# Fitting a helical minibinder to a selenoprotein W-related protein

The target, a selenoprotein W-related protein from Pseudomonadota: MKPWHHGLPETKQFVVFPPLGQELAFKASKERIGAHLRQVFPGLEFELADTGLYEGASVMPMCGTVGGPTSRMFAPPSEFKIREIETVLEDFDFGRTGLS

The starting binder, 85 residues long: SAEEMDKKIEGLMNLRLDKFQKSINNLRMLKREGAPEETIRKMADAMRLVAGYLQMLVNSFSDPKLKKKYQKRLDEKVAEFEGVL

Computed backbone of the complex, before any changes:
Amino acid sequence: MKPWHHGLPETKQFVVFPPLGQELAFKASKERIGAHLRQVFPGLEFELADTGLYEGASVMPMCGTVGGPTSRMFAPPSEFKIREIETVLEDFDFGRTGLS
Amino acid sequence: SAEEMDKKIEGLMNLRLDKFQKSINNLRMLKREGAPEETIRKMADAMRLVAGYLQMLVNSFSDPKLKKKYQKRLDEKVAEFEGVL
Repeated sequence: MKPWHHGLPETKQFVVFPPLGQELAFKASKERIGAHLRQVFPGLEFELADTGLYEGASVMPMCGTVGGPTSRMFAPPSEFKIREIETVLEDFDFGRTGLS
Repeated sequence: SAEEMDKKIEGLMNLRLDKFQKSINNLRMLKREGAPEETIRKMADAMRLVAGYLQMLVNSFSDPKLKKKYQKRLDEKVAEFEGVL
């Protein structure tokens, strides 16, 4: 009946990486971005990073890391949840001076 | 079901391996352009965090064939990443 992942809660903690090349605008808007994410996704926690990885914003769920000290086990979210968060970020106006 | 979870994990792996490759390409470009060492170091640290997440996804597969397939793909990308550094 129940799958082997039964009983593991989905992670509620995420790291948000800015779009590469927009790090300054992202940093200037961190308070607005954090407030917006909490409004759209109540009950989720977001840590806003300073460093971009590629041209789009990206979101990484905090499920644990290879060799990490924390042993708390969380189920990964669906691909659609990750994409949903990234879509909200793609639509966000990071700043007047950095976006056209 | 285990099959449904493996399908979700596979979707995440494909999405994230593509993005990890883009990050590798960008890291390589930043190094060629002479970006500050601190910028490179911060980006590499973030990429290591992402690689750790990908390793956790691989470990979460129920199907050993899928686990092996994606472990190989992850190992290849991590090796390419480390070769940039």

The site spans a hydrophobic strand surface around the target's Phe17, Met60 and Pro61, a loop carrying Leu53 and Tyr54, and a helix bearing the acidic Glu79 and Glu86. The binder's first helix meets the acidic helix and the loop, while its second lies across the loop and the strands.

All structures here are computed, and each change's effect is inferred from the predicted interface, not measured. Substitutions always belong to the binder, and each variant is built on and compared with the baseline, the best design so far.

## The strand surface and its borders

Q: How do K8E, M47I, L49M and N59E alter the way the binder recognises the target?

A: Predicted recognition improves, and this variant becomes the baseline. Binder Leu49 rests on target Met60, whereas the longer, flexible Met49 also reaches target Val15, Phe17 and Val66. The other new side chains make little or no contact, and binder Lys19 loses its salt bridge to target Glu86. Broader hydrophobic coverage may explain the gain, though no substitution is isolated.

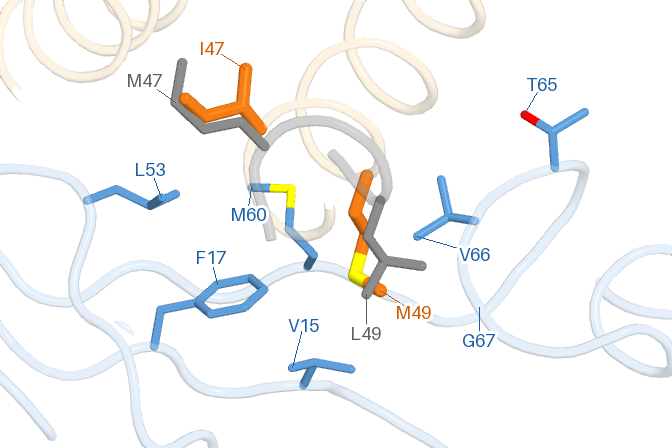
L49M and M47I near target Val15, Phe17, Leu53, Met60 and Val66, with old side chains gray, new ones orange and target residues blue. Throughout, dashed lines are the polar contacts of just the one model drawn; the text follows the consensus of the predictions, so the two can differ.

Q: Would a variant with R16N, K19L, M43Y and Y53L bind less well than the baseline?

A: Yes, it is predicted to bind far less well. No reliable pose emerges, so only the old contacts offer clues. The binder gives up Arg16's salt bridge to target Glu86, Lys19's hydrogen bond to target Tyr54, and Tyr53's ring against target Met60, Pro61 and Ile82. Any of these could matter.

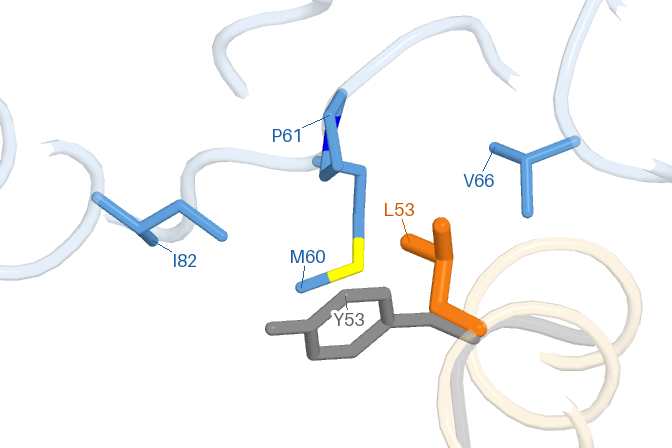
Y53L, laid onto the baseline's pose, beside target Met60, Pro61, Val66 and Ile82.

Q: Does the variant with K7R, M43V and M49L enhance binding?

A: No, it sharply reduces predicted binding. Binder Leu49 keeps only target Val66 from the patch that methionine covers, and the shorter Val43 holds target Thr51 but loses Leu53. Binder position 7 has no lasting contact either way, so thinner hydrophobic packing is the likely cause.

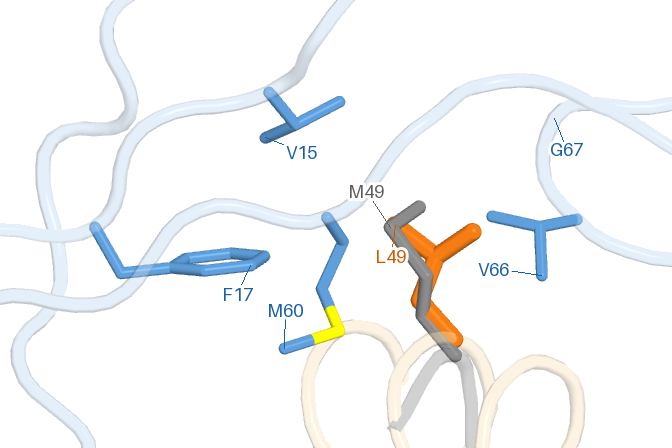
M49L with target Val15, Phe17, Met60 and Val66.

Q: If K22Y, A46L and M56I were the only differences from the baseline, would binding remain the same?

A: No, it is expected to fall steeply, and the binder cannot be placed with confidence. In the baseline, binder Ala46 sits against target Phe17 and Leu53, and Met56 against target Trp4, Cys63, Gly64 and Val66. Leucine might crowd the first spot, or branched isoleucine fit the second poorly.

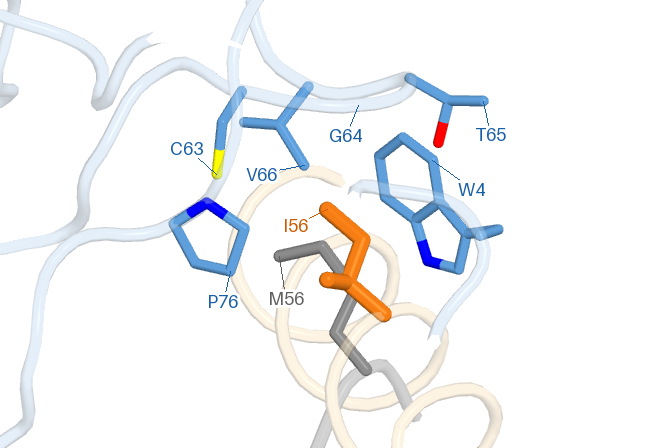
M56I with target Trp4, Cys63, Gly64 and Val66.

Q: How do L12E, K19F, M43L and M56Y look for binding?

A: Poor; modelled binding deteriorates greatly, leaving no trustworthy pose. Binder Leu12 lies against target Glu79, so a glutamate there could be repelled. Phenylalanine also cannot supply binder Lys19's hydrogen bond to target Tyr54. These effects cannot be separated from those of replacing the two methionines.

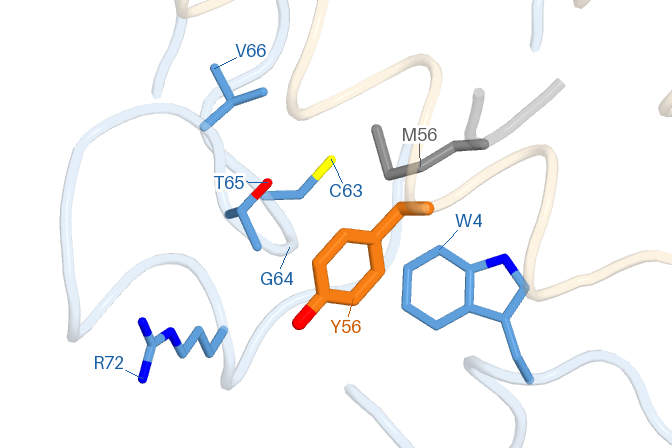
M56Y with target Trp4, Cys63, Val66 and Arg72.

## Around the target's Pro61 and Leu53

Q: Would R16F hurt the binder's grip on the target?

A: No, the predicted grip improves, and R16F joins the baseline. Binder Arg16 pairs with target Glu86, whereas Phe16 lays its ring on target Met60 and Pro61, nonpolar partners that suit an aromatic face.

The pose shifts too. Binder Lys19 regains target Glu86 and hydrogen-bonds to target Ser58, and binder Met5 meets target His5, while binder Ala46, Met49 and Tyr53 lose some packing. The gain belongs to this substitution, but may come partly through the rearrangement.

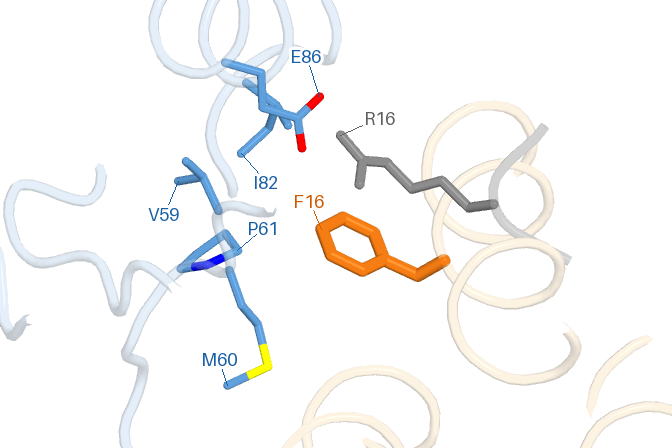
R16F with target Met60, Pro61, Ile82 and Glu86.

Q: How does M43Q alter recognition of the target?

A: Predicted recognition worsens. Binder Met43 nestles against target Thr51 and Leu53, and glutamine trades that for a hydrogen bond to the Leu53 backbone. Although binder Val50 picks up target Leu53, the new bond apparently fails to repay the lost packing and the cost of taking an amide out of water.

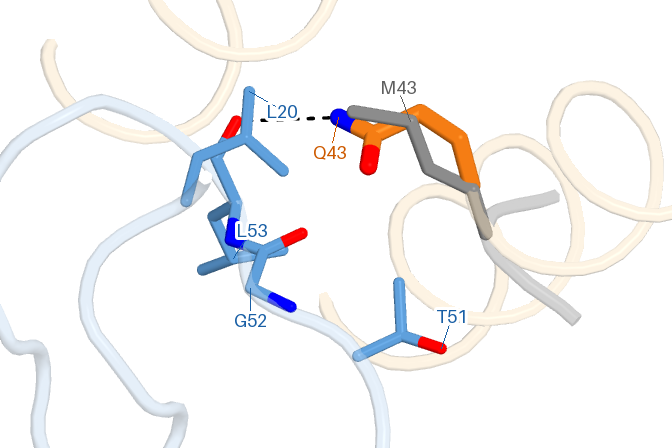
M43Q with target Leu20, Thr51, Gly52 and Leu53.

Q: Would a variant with F16Y, K19E, A46D and S60P bind less well than the baseline?

A: Yes, far less well by prediction, with no dependable pose. K19E puts a negative charge where lysine pairs with target Glu86, and A46D puts another against target Phe17. Proline, which lacks a backbone NH, may distort the helix where binder Ser60's backbone bonds to target Trp4. Each is a plausible culprit.

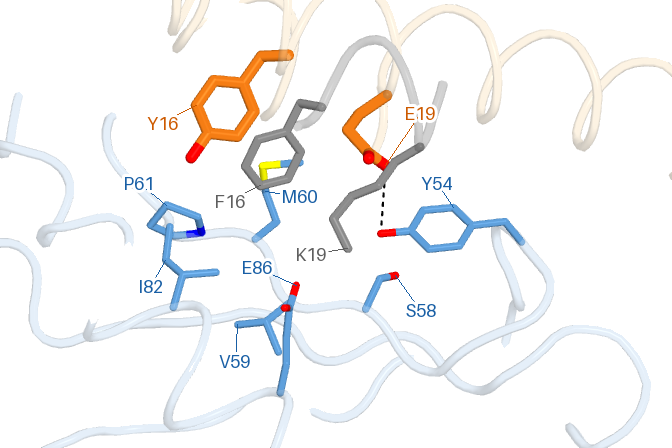
F16Y and K19E with target Tyr54, Ser58, Met60, Pro61 and Glu86.

## From the target's N-terminus to the centre of the site

Q: Does A2P enhance binding?

A: No, computed binding is essentially unaltered, so the baseline stays. Binder Ala2 only grazes target Met1, and proline makes no persistent contact, suggesting that little is at stake here.

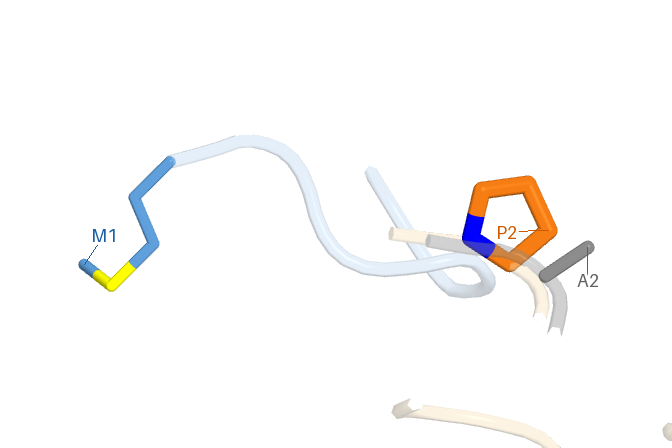
A2P beside target Met1.

Q: If F16Y were the only difference from the baseline, would binding remain the same?

A: Yes, it is predicted to stay about the same, and the binder keeps Phe16. Tyrosine preserves the packing on target Met60 and Pro61 and adds a hydrogen bond to the target's Val59 backbone, while binder Ser60 loses its packing on target Trp4. The shared ring seems to be what counts, and F16Y alone is unlikely to explain the earlier collapse.

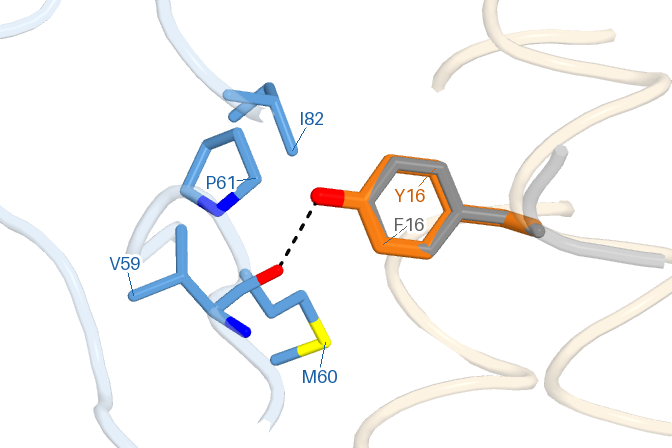
F16Y with target Val59, Met60, Pro61 and Ile82.

Q: How do K22Y, K42S and S62F look for binding?

A: Unremarkable, with predicted binding about unchanged, and none is kept. Binder Tyr22 leans on target Tyr54 as lysine does, and position 42 still just brushes target Thr51. Binder Phe62 reaches target Pro3 and binder Ala46 regains target Leu53, but the binder's Lys19 loses its bond to target Ser58. Gains and losses may cancel.

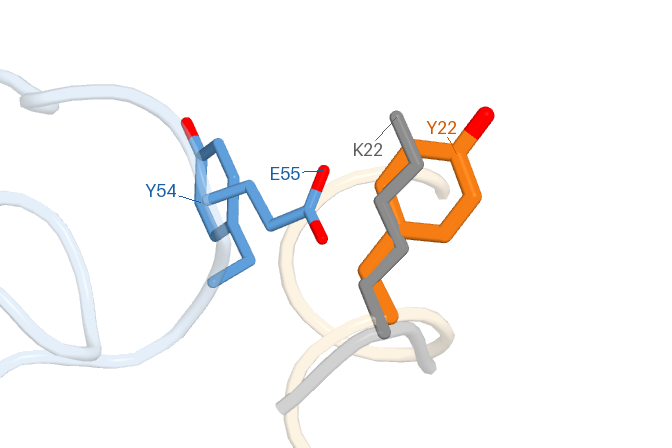
K22Y beside target Tyr54 and Glu55.

Q: Would L12N, K19Y and S23W hurt the binder's grip?

A: Yes, modelled binding weakens greatly, and the binder adopts a different pose. Its Ser23 sits by target Leu53, but bulky Trp23 lands on target Met60, Pro61 and Ile82, bonding to the Val59 backbone. Binder Tyr19 bonds to target Glu86 without holding Tyr54 or Ser58, and binder Asn12 only skims target Glu79. The new contacts seem a poor replacement for the old arrangement.

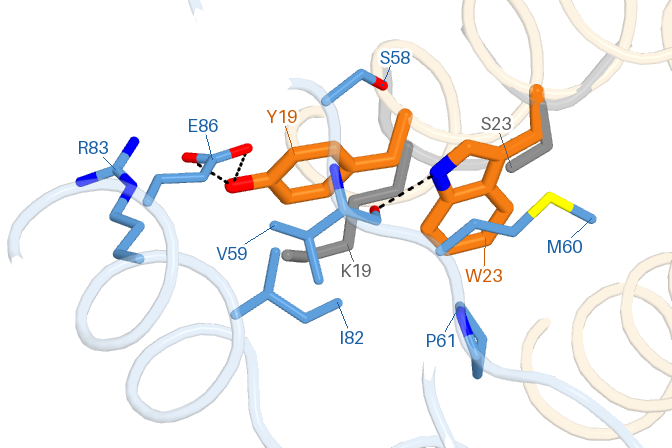
K19Y and S23W, with the baseline laid onto the variant's pose, near target Val59, Met60, Pro61, Ile82 and Glu86.

## The second helix over the target's Met60

Q: How do A2S, K22R and Y53K alter recognition?

A: Recognition is predicted to worsen. Binder Tyr53 covers target Met60, Pro61 and Cys63, but lysine retains only Met60. Binder Arg22 still meets target Tyr54, and binder Ser2 has no lasting contact. Swapping a broad ring for a charged chain on a nonpolar surface is the likeliest cause, though binder Lys19, Ser23 and Ala46 also lose contacts.

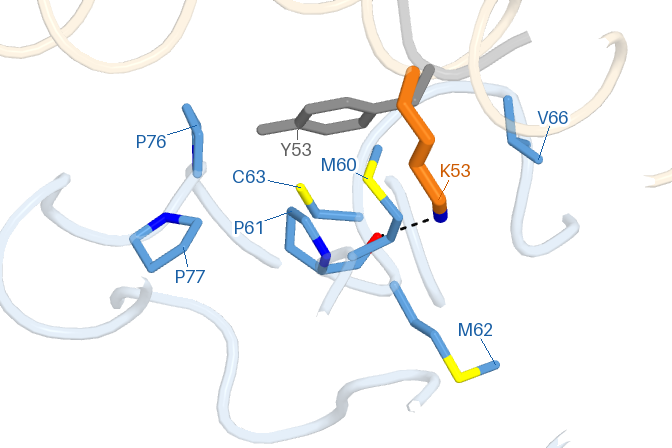
Y53K with target Met60, Pro61 and Cys63.

Q: Would the V50A variant bind less well than the baseline?

A: Yes, it is expected to bind less well. Binder Val50 presses on target Met60, which alanine scarcely reaches, probably leaving the interface underpacked. Other contacts change as well, including a new salt bridge from binder Lys42 to target Asp50, without making up the difference.

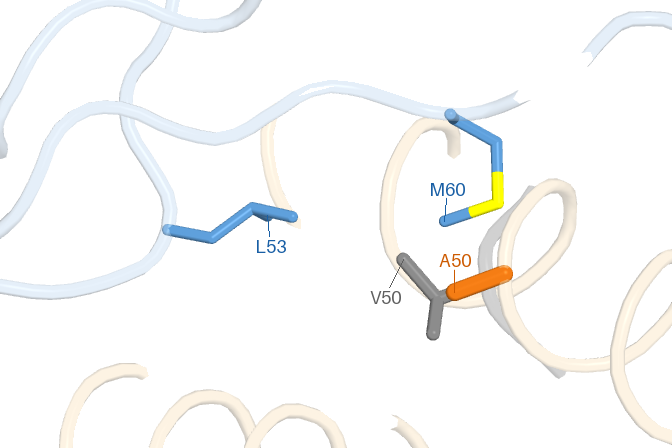
V50A with target Leu53 and Met60.

## The acidic helix and the surrounding loops

Q: Does the variant with S1F, L12V and K19Y enhance binding?

A: No, it greatly reduces predicted binding. Binder Tyr19 hydrogen-bonds to target Tyr54 and Glu86, but lacks lysine's salt bridge and its bond to target Ser58. Binder positions 1 and 12 keep their partners, while binder Met56 loses target Cys63. The missing charge may matter, but these modest changes do not fully explain so large a drop.

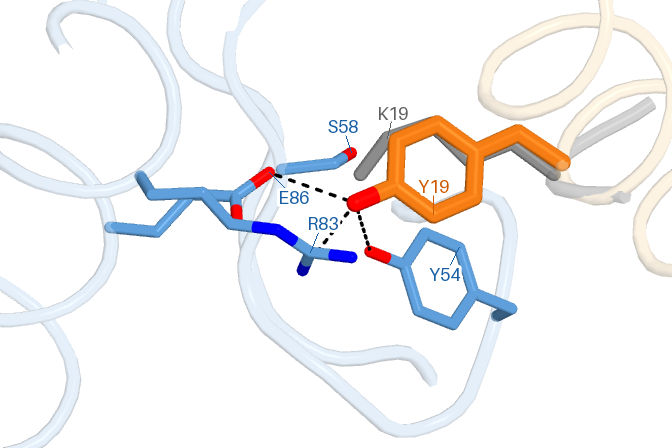
K19Y with target Tyr54, Ser58, Arg83 and Glu86.

Q: If G11R, N26S and M56F were the only differences, would binding remain the same?

A: No, it is predicted to increase, and all three enter the baseline. Binder Arg11 lies against target Glu79, which glycine hardly touches, bringing a complementary charge nearby. Binder Phe56 trades methionine's contacts with target Cys63 and Arg72 for Trp4 and Pro76, good partners for a ring. Binder Ser26 keeps the bond to the target's Leu53 backbone but lets go of Leu20.

Elsewhere, binder Met43 moves from target Leu53 to Leu20, and binder Glu8 engages target Ser78 and the Glu79 backbone. No single substitution can take the credit.

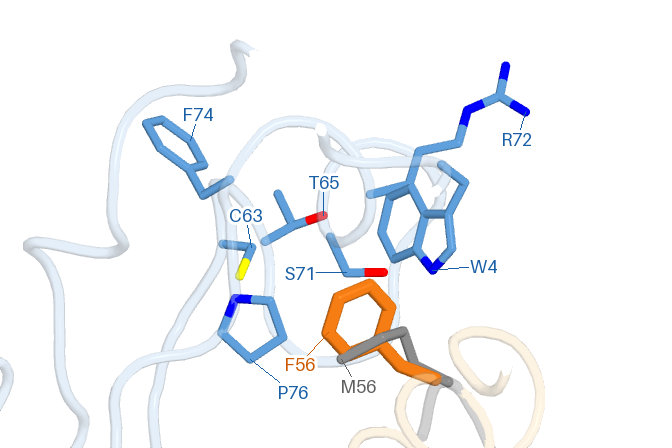
M56F with target Trp4, Cys63, Arg72 and Pro76.

Q: How do R11H, K19W and S60V look for binding?

A: Poor; computed binding deteriorates badly. Binder Trp19 spreads over target Phe17, Leu53, Tyr54, Val59 and Met60 and still bonds to Ser58, but cannot form the salt bridge to target Glu86. The binder's His11 and Glu8 lose their hold on target Glu79, and its Val60 lacks the backbone bond to target Trp4. Extra packing apparently does not offset these losses.

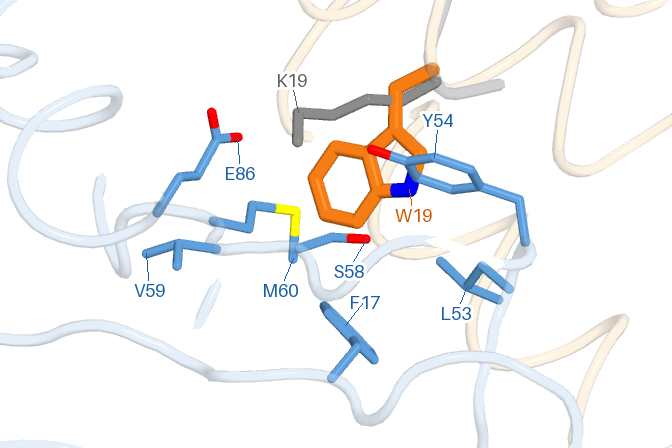
K19W with target Phe17, Leu53, Tyr54, Ser58, Met60 and Glu86.

## The interface as a whole

The best design combines K8E, M47I, L49M and N59E with R16F and then G11R, N26S and M56F. It is predicted to bind far better than the starting binder, with a confidently modelled interface.

Its sequence: SAEEMDKEIERLMNLFLDKFQKSINSLRMLKREGAPEETIRKMADAIRMVAGYLQFLVESFSDPKLKKKYQKRLDEKVAEFEGVL

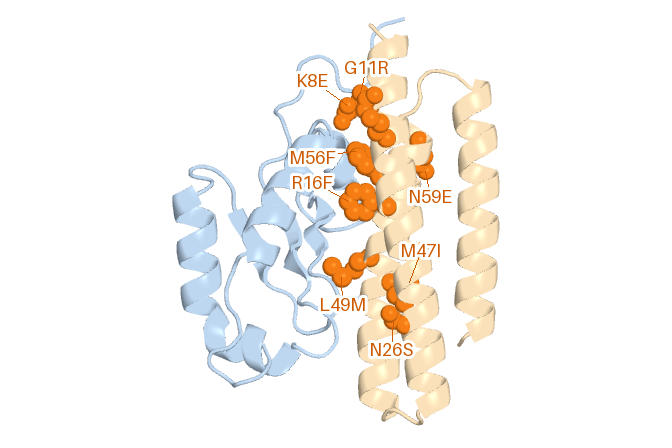
The final complex, with the target pale blue, the binder pale orange and side chains that differ from the start as orange spheres.

The predictions favor a binder that covers target Met60 and Pro61 with hydrophobic side chains. Single substitutions give the clearest evidence: phenylalanine or tyrosine at binder position 16, valine over alanine at 50 and, by the neighbouring loops, methionine over glutamine at 43. Combined substitutions suggest keeping binder Met49 and Tyr53 on the strands, a small Ala46 against target Phe17, Phe56 by target Trp4 and Pro76, and the binder's Glu8, Arg11 and Leu12 around target Glu79.

They also favor lysine at binder position 19, whose slender chain and charged tip link target Tyr54, Ser58 and Glu86. Every variant replacing it fares far worse, although each carries other changes too. The modelling argues against putting charge on the hydrophobic surface, pointing acids at the target's Glu79 or Glu86 side chains, and adding bulk at the expense of that polar network.